Reshaping a nanobody against IscA

The starting design was a 113-residue nanobody that had no reliably predicted position on its target, the bacterial iron-binding protein IscA. All structures and binding changes described here were computed, and none was checked by measurement.

Target sequence: MAISLTESAADRVREYLDRRGAGVGLRLGVKKTGCSGFAYVINYADDVCPDDVVFEHRAVKIVVDKGSLPLIDGTEVDFVRQGLNEAFKFRNPNVKGECGCGESFNV

Starting nanobody: QVQLVESGGGLVQPGRSLRLSCAASGYDFSYNYMAWYRQAPGKQRELVASISDKGKSYYADSVKGRFTISRDNGKNTVYLQMNSLKPEDTAVYYCNVELLGYWGQGTQVTVSS

This is the structural model for those sequences.
């Protein structure tokens, strides 16, 4: 399994999809930041394109474009509360370094 | 530090309009869905409107045709134009980055005669 969700993350994604009333699942990808870094991008998946790879875990479809997959393959997505904030966290085995917030990384 | 700051709330009479703004800082949210939620006293927070990174909008049935969500990615800002306001729209309105769990402090909208 290439991308996984904790039960907490899956529950939150299902709740958000139900409230929204649209979407086939979760889209996970990356964007470049600066010269050598990347940041995670997490959104609803409204469709699946020919170049997408689709995983399913804990009854959530996870859509990843072909270009992003090598950078995030094996990532576990968690949903945590830290004080008053709630956030998705990403545990990515490909990472060499992260910023202090864990939202961007190098490979 | 990510911050979301709502503005534009106030006290207005039924039938009037307000425009809410939400300025985001500390992160470029042009790739994220943005939303407005509201919470009236004694009720759960509810989705009002959502806008995708590509500009596709979704609205709660109670506001369809009256409210318009929009975004300006150059200013990292999302807006809610609220027309034909009703007393039922009275609530604190919160800006939200969908799925990432960032919320503003909220802006009060009160509609009463």
């Amino acid at each position: 399994m290439a991308i996984s969700l904790t039960e907490s993350a899956a529950d939150r994604v299902r709740e958000y999809l139900d409230r929204r009333g649209a979407g086939v699942g979760l889209r996970l990808g990356v964007k470049k930041t600066g010269c050598s870094g990347f940041a995670y991008v997490i959104n609803y998946a409204d469709d699946v394109c020919p170049d997408d790879v689709v995983f399913e875990h804990r009854a959530v479809k996870i859509v990843v474009d072909k270009g992003s997959l090598p950078l995030i393959d094996g990532t576990e997505v968690d949903f945590v509360r830290q004080g008053l904030n709630e956030a998705f966290k990403f545990r990515n085995p490909n990472v060499k370094g992260e910023c202090g917030c864990g939202e961007s990384f190098n490979v | 530090q990510v911050q979301l700051v709502e503005s534009g709330g106030g006290l207005v009479q039924p039938g009037r309009s307000l425009r809410l703004s939400c300025a985001a800082s500390g992160y470029d949210f042009s790739y994220n869905y943005m939303a407005w939620y509201r919470q009236a006293p004694g009720k759960q927070r509810e989705l009002v409107a959502s806008i995708s990174d590509k500009g596709k909008s979704y609205y709660a049935d109670s506001v369809k045709g009256r409210f318009t969500i929009s975004r300006d990615n150059g200013k990292n800002t999302v807006y809610l134009q609220m027309n034909s306001l009703k007393p039922e729209d009275t609530a604190v309105y919160y800006c939200n980055v969908e799925l990432l769990g960032y919320w503003g402090q909220g802006t009060q909208v009160t509609v009463s005669s």

Residues are numbered sequentially along each chain, not by an antibody scheme. Each variant carried one swap in the binder and was compared with the working design, the best so far.

The first swap, Y31D, put aspartate in CDR1, the first binding loop, where Tyr31 had no assignable partners. The predicted binding outlook was neutral. The nanobody's position remained uncertain, and the swap was set aside.

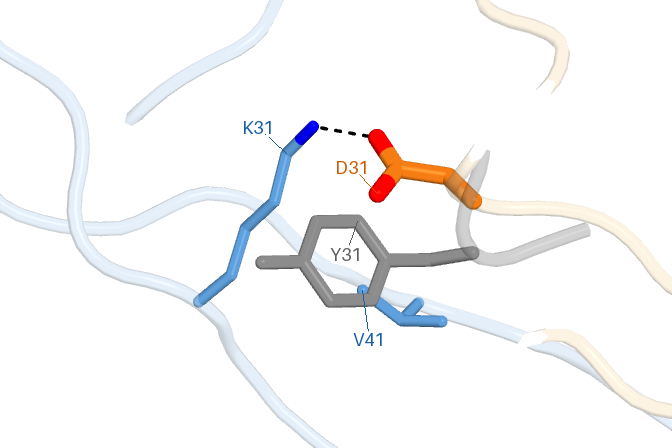
Y31D, with the old side chain in gray, the new one in orange, and target Lys31 and Val41 in blue. Throughout, dashed lines are the polar contacts of just the one model drawn; some don't hold up in repeat predictions, and the text doesn't count them.

Y58Q replaced Tyr58 in CDR2, whose contacts were also unknown, with glutamine. The modelled interface was plausibly as stable as before. No clear placement emerged, so tyrosine stayed.

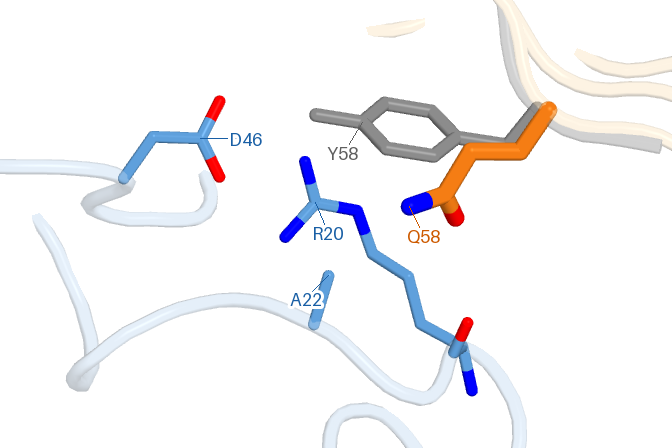
Y58Q beside target Arg20, Ala22 and Asp46.

E98W exchanged Glu98 in CDR3, likewise without defined partners, for bulky tryptophan. In a word, the prediction was worse. Neither complex was certain enough to explain why, and glutamate was retained.

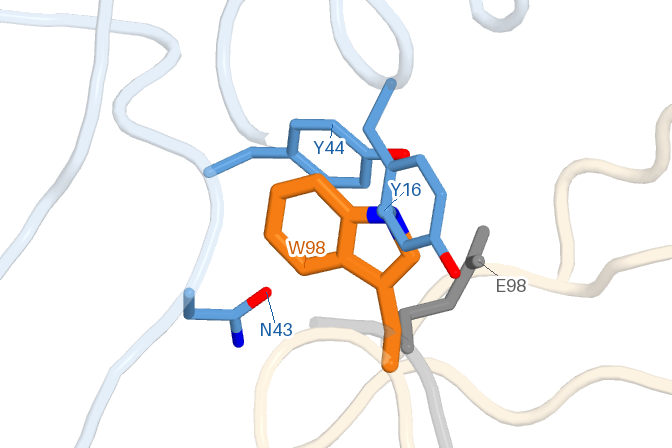
E98W beside target Tyr16, Asn43 and Tyr44.

Y102W enlarged the ring of Tyr102, a CDR3 residue with no established contacts. The computed outlook was neutral. The tryptophan found no consistent partner on the target and was not kept.

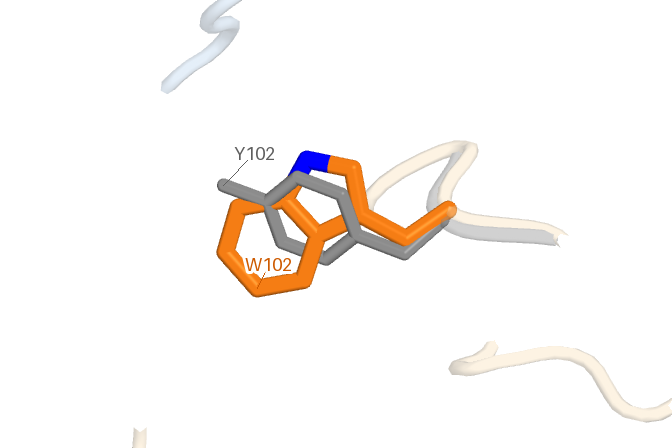
Y102W, with the old binder overlaid on the new pose and no target residue near enough to draw.

Y31E tried glutamate in place of the binder's still unplaced Tyr31. The interface was predicted to be about as stable as before. Like aspartate, the longer acid left the docking unresolved and was dropped.

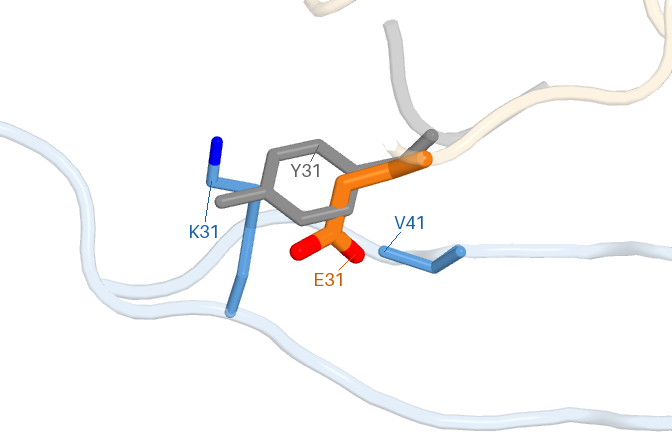
Y31E beside target Lys31 and Val41.

L100M put flexible methionine at Leu100 in CDR3, whose partners were undetermined. The prediction could be summed up as neutral. The nanobody still lacked a definite position, and leucine remained.

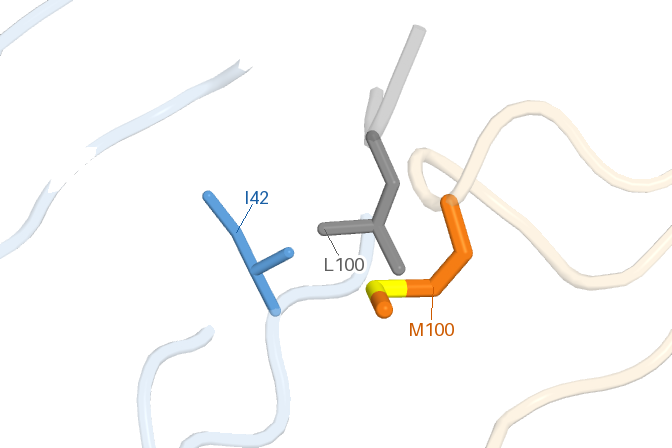
L100M beside target Ile42.

L99M made the same exchange at neighboring Leu99, also without known contacts. The predicted binding outlook was positive, and this variant became the working design. The nanobody now had a defined position, with Met99 against target Tyr16 on a helix and Ile42, Asn43, Tyr44 and Phe88 on strands. The longer, unbranched side chain probably reached into this largely hydrophobic patch more easily than leucine.

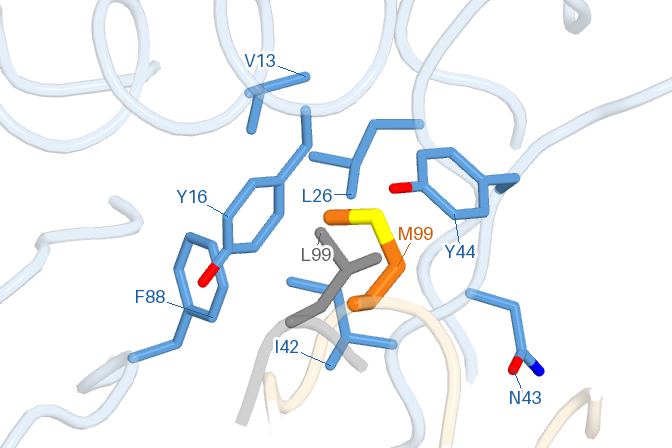
L99M among target Tyr16, Ile42, Asn43, Tyr44 and Phe88.

Y31D was then repeated, with binder Tyr31 now resting against target Lys31 and Val41 and hydrogen bonding through its backbone to Asn43. The modelled interface was plausibly less stable, so tyrosine stayed. Aspartate kept the backbone bond, and both it and binder Asp28 formed salt bridges with Lys31. However, the Val41 contact disappeared, as did the packing of binder Glu98 against target Arg20. The new charge pairs apparently could not repay the lost packing.

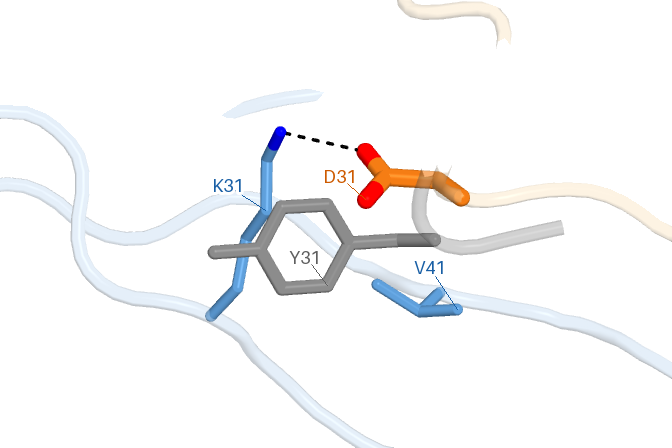
Y31D beside target Lys31 and Val41.

Y58L put leucine where binder Tyr58 lay against target Asp46. The prediction was far better, and the swap was carried forward. Leu58 touched Ala22 as well as Asp46, both in target loops, suggesting that a compact nonpolar side chain fitted there more comfortably than a large ring.

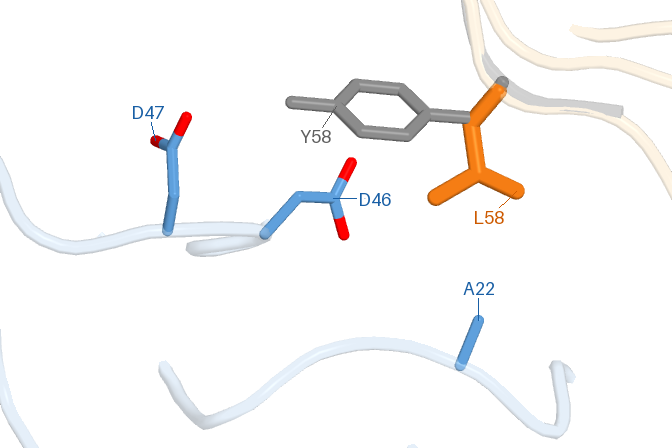
Y58L beside target Ala22, Asp46 and Asp47.

Y33D changed Tyr33 in CDR1, which leaned on target Asn43, bonded to it through its own backbone, and also hydrogen bonded to the backbone of Tyr44. The computed outlook was strongly negative, and the swap was rejected. Aspartate preserved the Asn43 contacts but lost the Tyr44 bond, probably because it was too short. The hydrogen bond from binder Ser50 to target Arg20 also vanished.

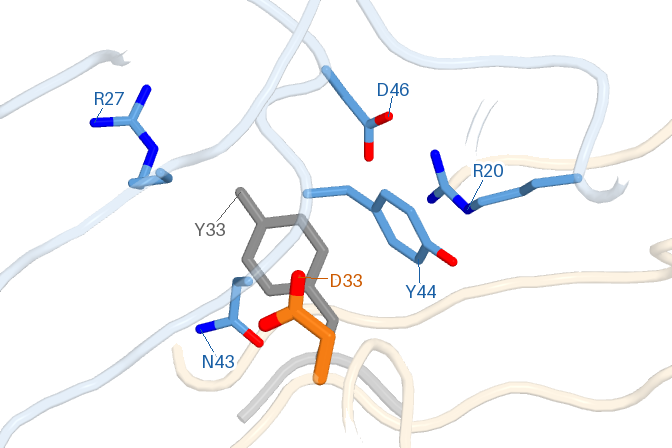
Y33D among target Arg20, Asn43, Tyr44 and Asp46.

Y31Q placed uncharged glutamine where binder Tyr31 touched target Lys31 and Val41. The interface was predicted to be less stable, and the working design stood. Glutamine held Val41 and the backbone bond to Asn43 but let go of Lys31, while binder Leu58 lost target Ala22. Aspartate and glutamine had each kept only one packing partner, so tyrosine's advantage may have been spanning both.

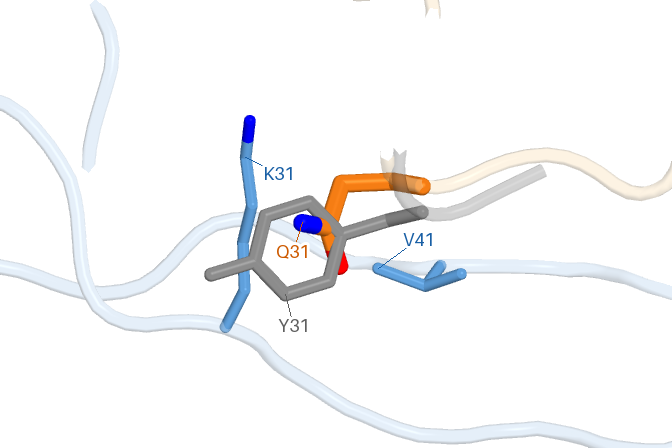
Y31Q beside target Lys31 and Val41.

N32Y introduced tyrosine at Asn32 in CDR1, which only grazed target Ile42 and Asn43. In a word, the prediction was better, and the swap joined the working design. Tyr32 settled against target Val41. Nearby, binder Asp28 gained packing and a salt bridge with target Lys31, and binder Tyr33 gained packing with target Tyr44, although Leu58 slipped away from target Ala22. The ring probably filled unused space and seated CDR1 more closely along the target strand.

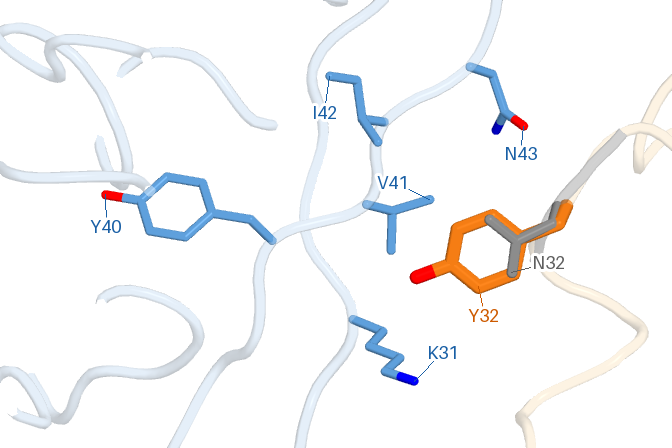
N32Y beside target Lys31 and residues Tyr40 to Asn43.

E98R reversed the charge of binder Glu98, which lay against target Arg20 and Tyr44 and formed a salt bridge with Arg20. The predicted binding outlook was strongly negative, so glutamate stayed. The variant could no longer be placed reliably. Repulsion between the arginines was a likely contributor, and the earlier tryptophan result was also consistent with a need for an acid here.

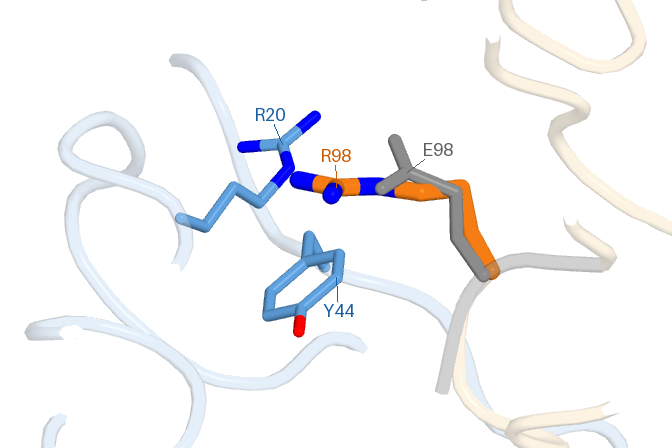
E98R overlaid on the earlier design's pose, beside target Arg20 and Tyr44.

M99F substituted phenylalanine for binder Met99, which was nestled among target Tyr16, Ile42, Asn43, Tyr44 and Phe88. The modelled interface was plausibly as stable as before, and methionine was retained. The ring kept all those partners and added Leu26, while binder Leu58 regained target Ala22. The patch seemed to accept either hydrophobic residue, but the extra contacts brought no clear benefit.

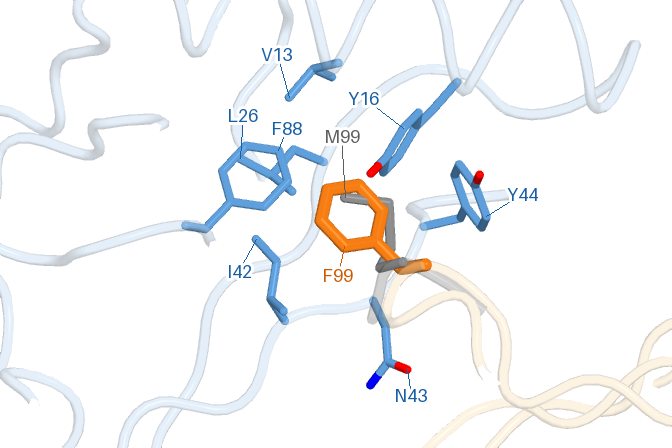
M99F among target Tyr16, Leu26, Ile42, Asn43, Tyr44 and Phe88.

L58Y put the original tyrosine back where binder Leu58 now touched only target Asp46. The prediction came out worse, and leucine stayed. Tyrosine made no lasting contact with the target. Because leucine was preferred even without touching Ala22, its overall fit probably mattered more than that particular contact.

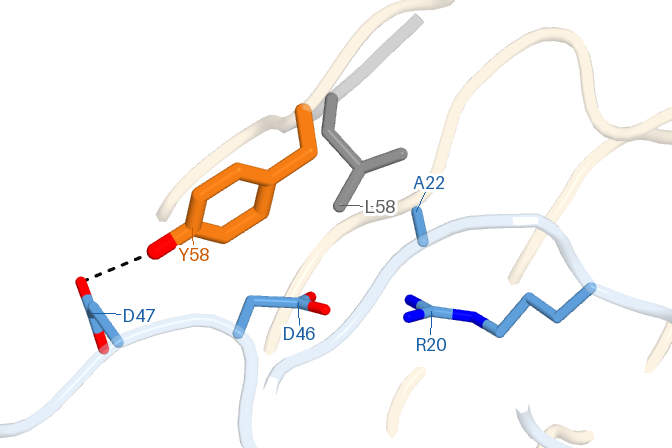
L58Y beside target Arg20, Ala22, Asp46 and Asp47.

Y33D was tried again, with binder Tyr33 now both packed against and hydrogen bonded to target Asn43 and Tyr44. The computed outlook was strongly negative, and the swap was discarded. Aspartate held on to Asn43 but lost Tyr44 entirely and sat close to target Asp46. Repulsion between the acids may have added to the cost of removing the ring.

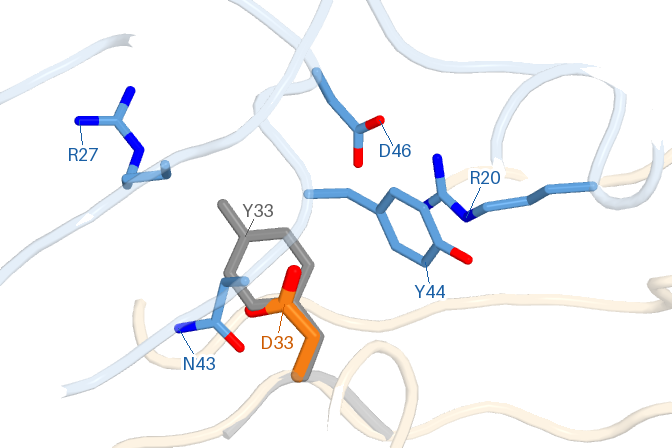
Y33D among target Arg20, Arg27, Asn43, Tyr44 and Asp46.

The best design overall combined L99M, Y58L and N32Y. It was predicted to be far better than the start and had a confidently modelled interface.

Final nanobody: QVQLVESGGGLVQPGRSLRLSCAASGYDFSYYYMAWYRQAPGKQRELVASISDKGKSLYADSVKGRFTISRDNGKNTVYLQMNSLKPEDTAVYYCNVEMLGYWGQGTQVTVSS

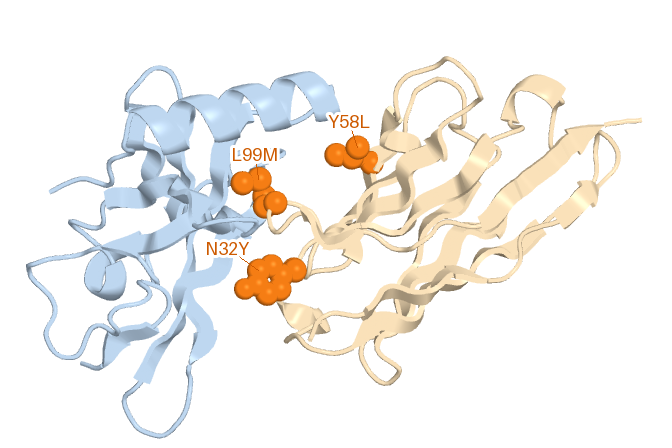
The final complex, with the target in pale blue, the binder in pale orange, and the changed side chains as orange spheres.

Against IscA, the predictions favored a hydrophobic anchor at binder position 99, either methionine or phenylalanine, in the patch around target Tyr16, Ile42, Tyr44 and Phe88. They favored tyrosines at binder positions 31, 32 and 33, supplying packing and hydrogen bonds along the target strand from Val41 to Tyr44. They also favored glutamate at binder position 98, opposite target Arg20, and leucine over tyrosine at 58, beside target Asp46. Binder Asp28, Ser50 and Lys56 added polar links to target Lys31, Arg20 and Asp47, respectively, though no swap tested them.

The changes to avoid, according to the predictions, were arginine or tryptophan at binder position 98, aspartate at 33, and smaller polar residues at 31, even when they offered a new salt bridge in exchange for the ring.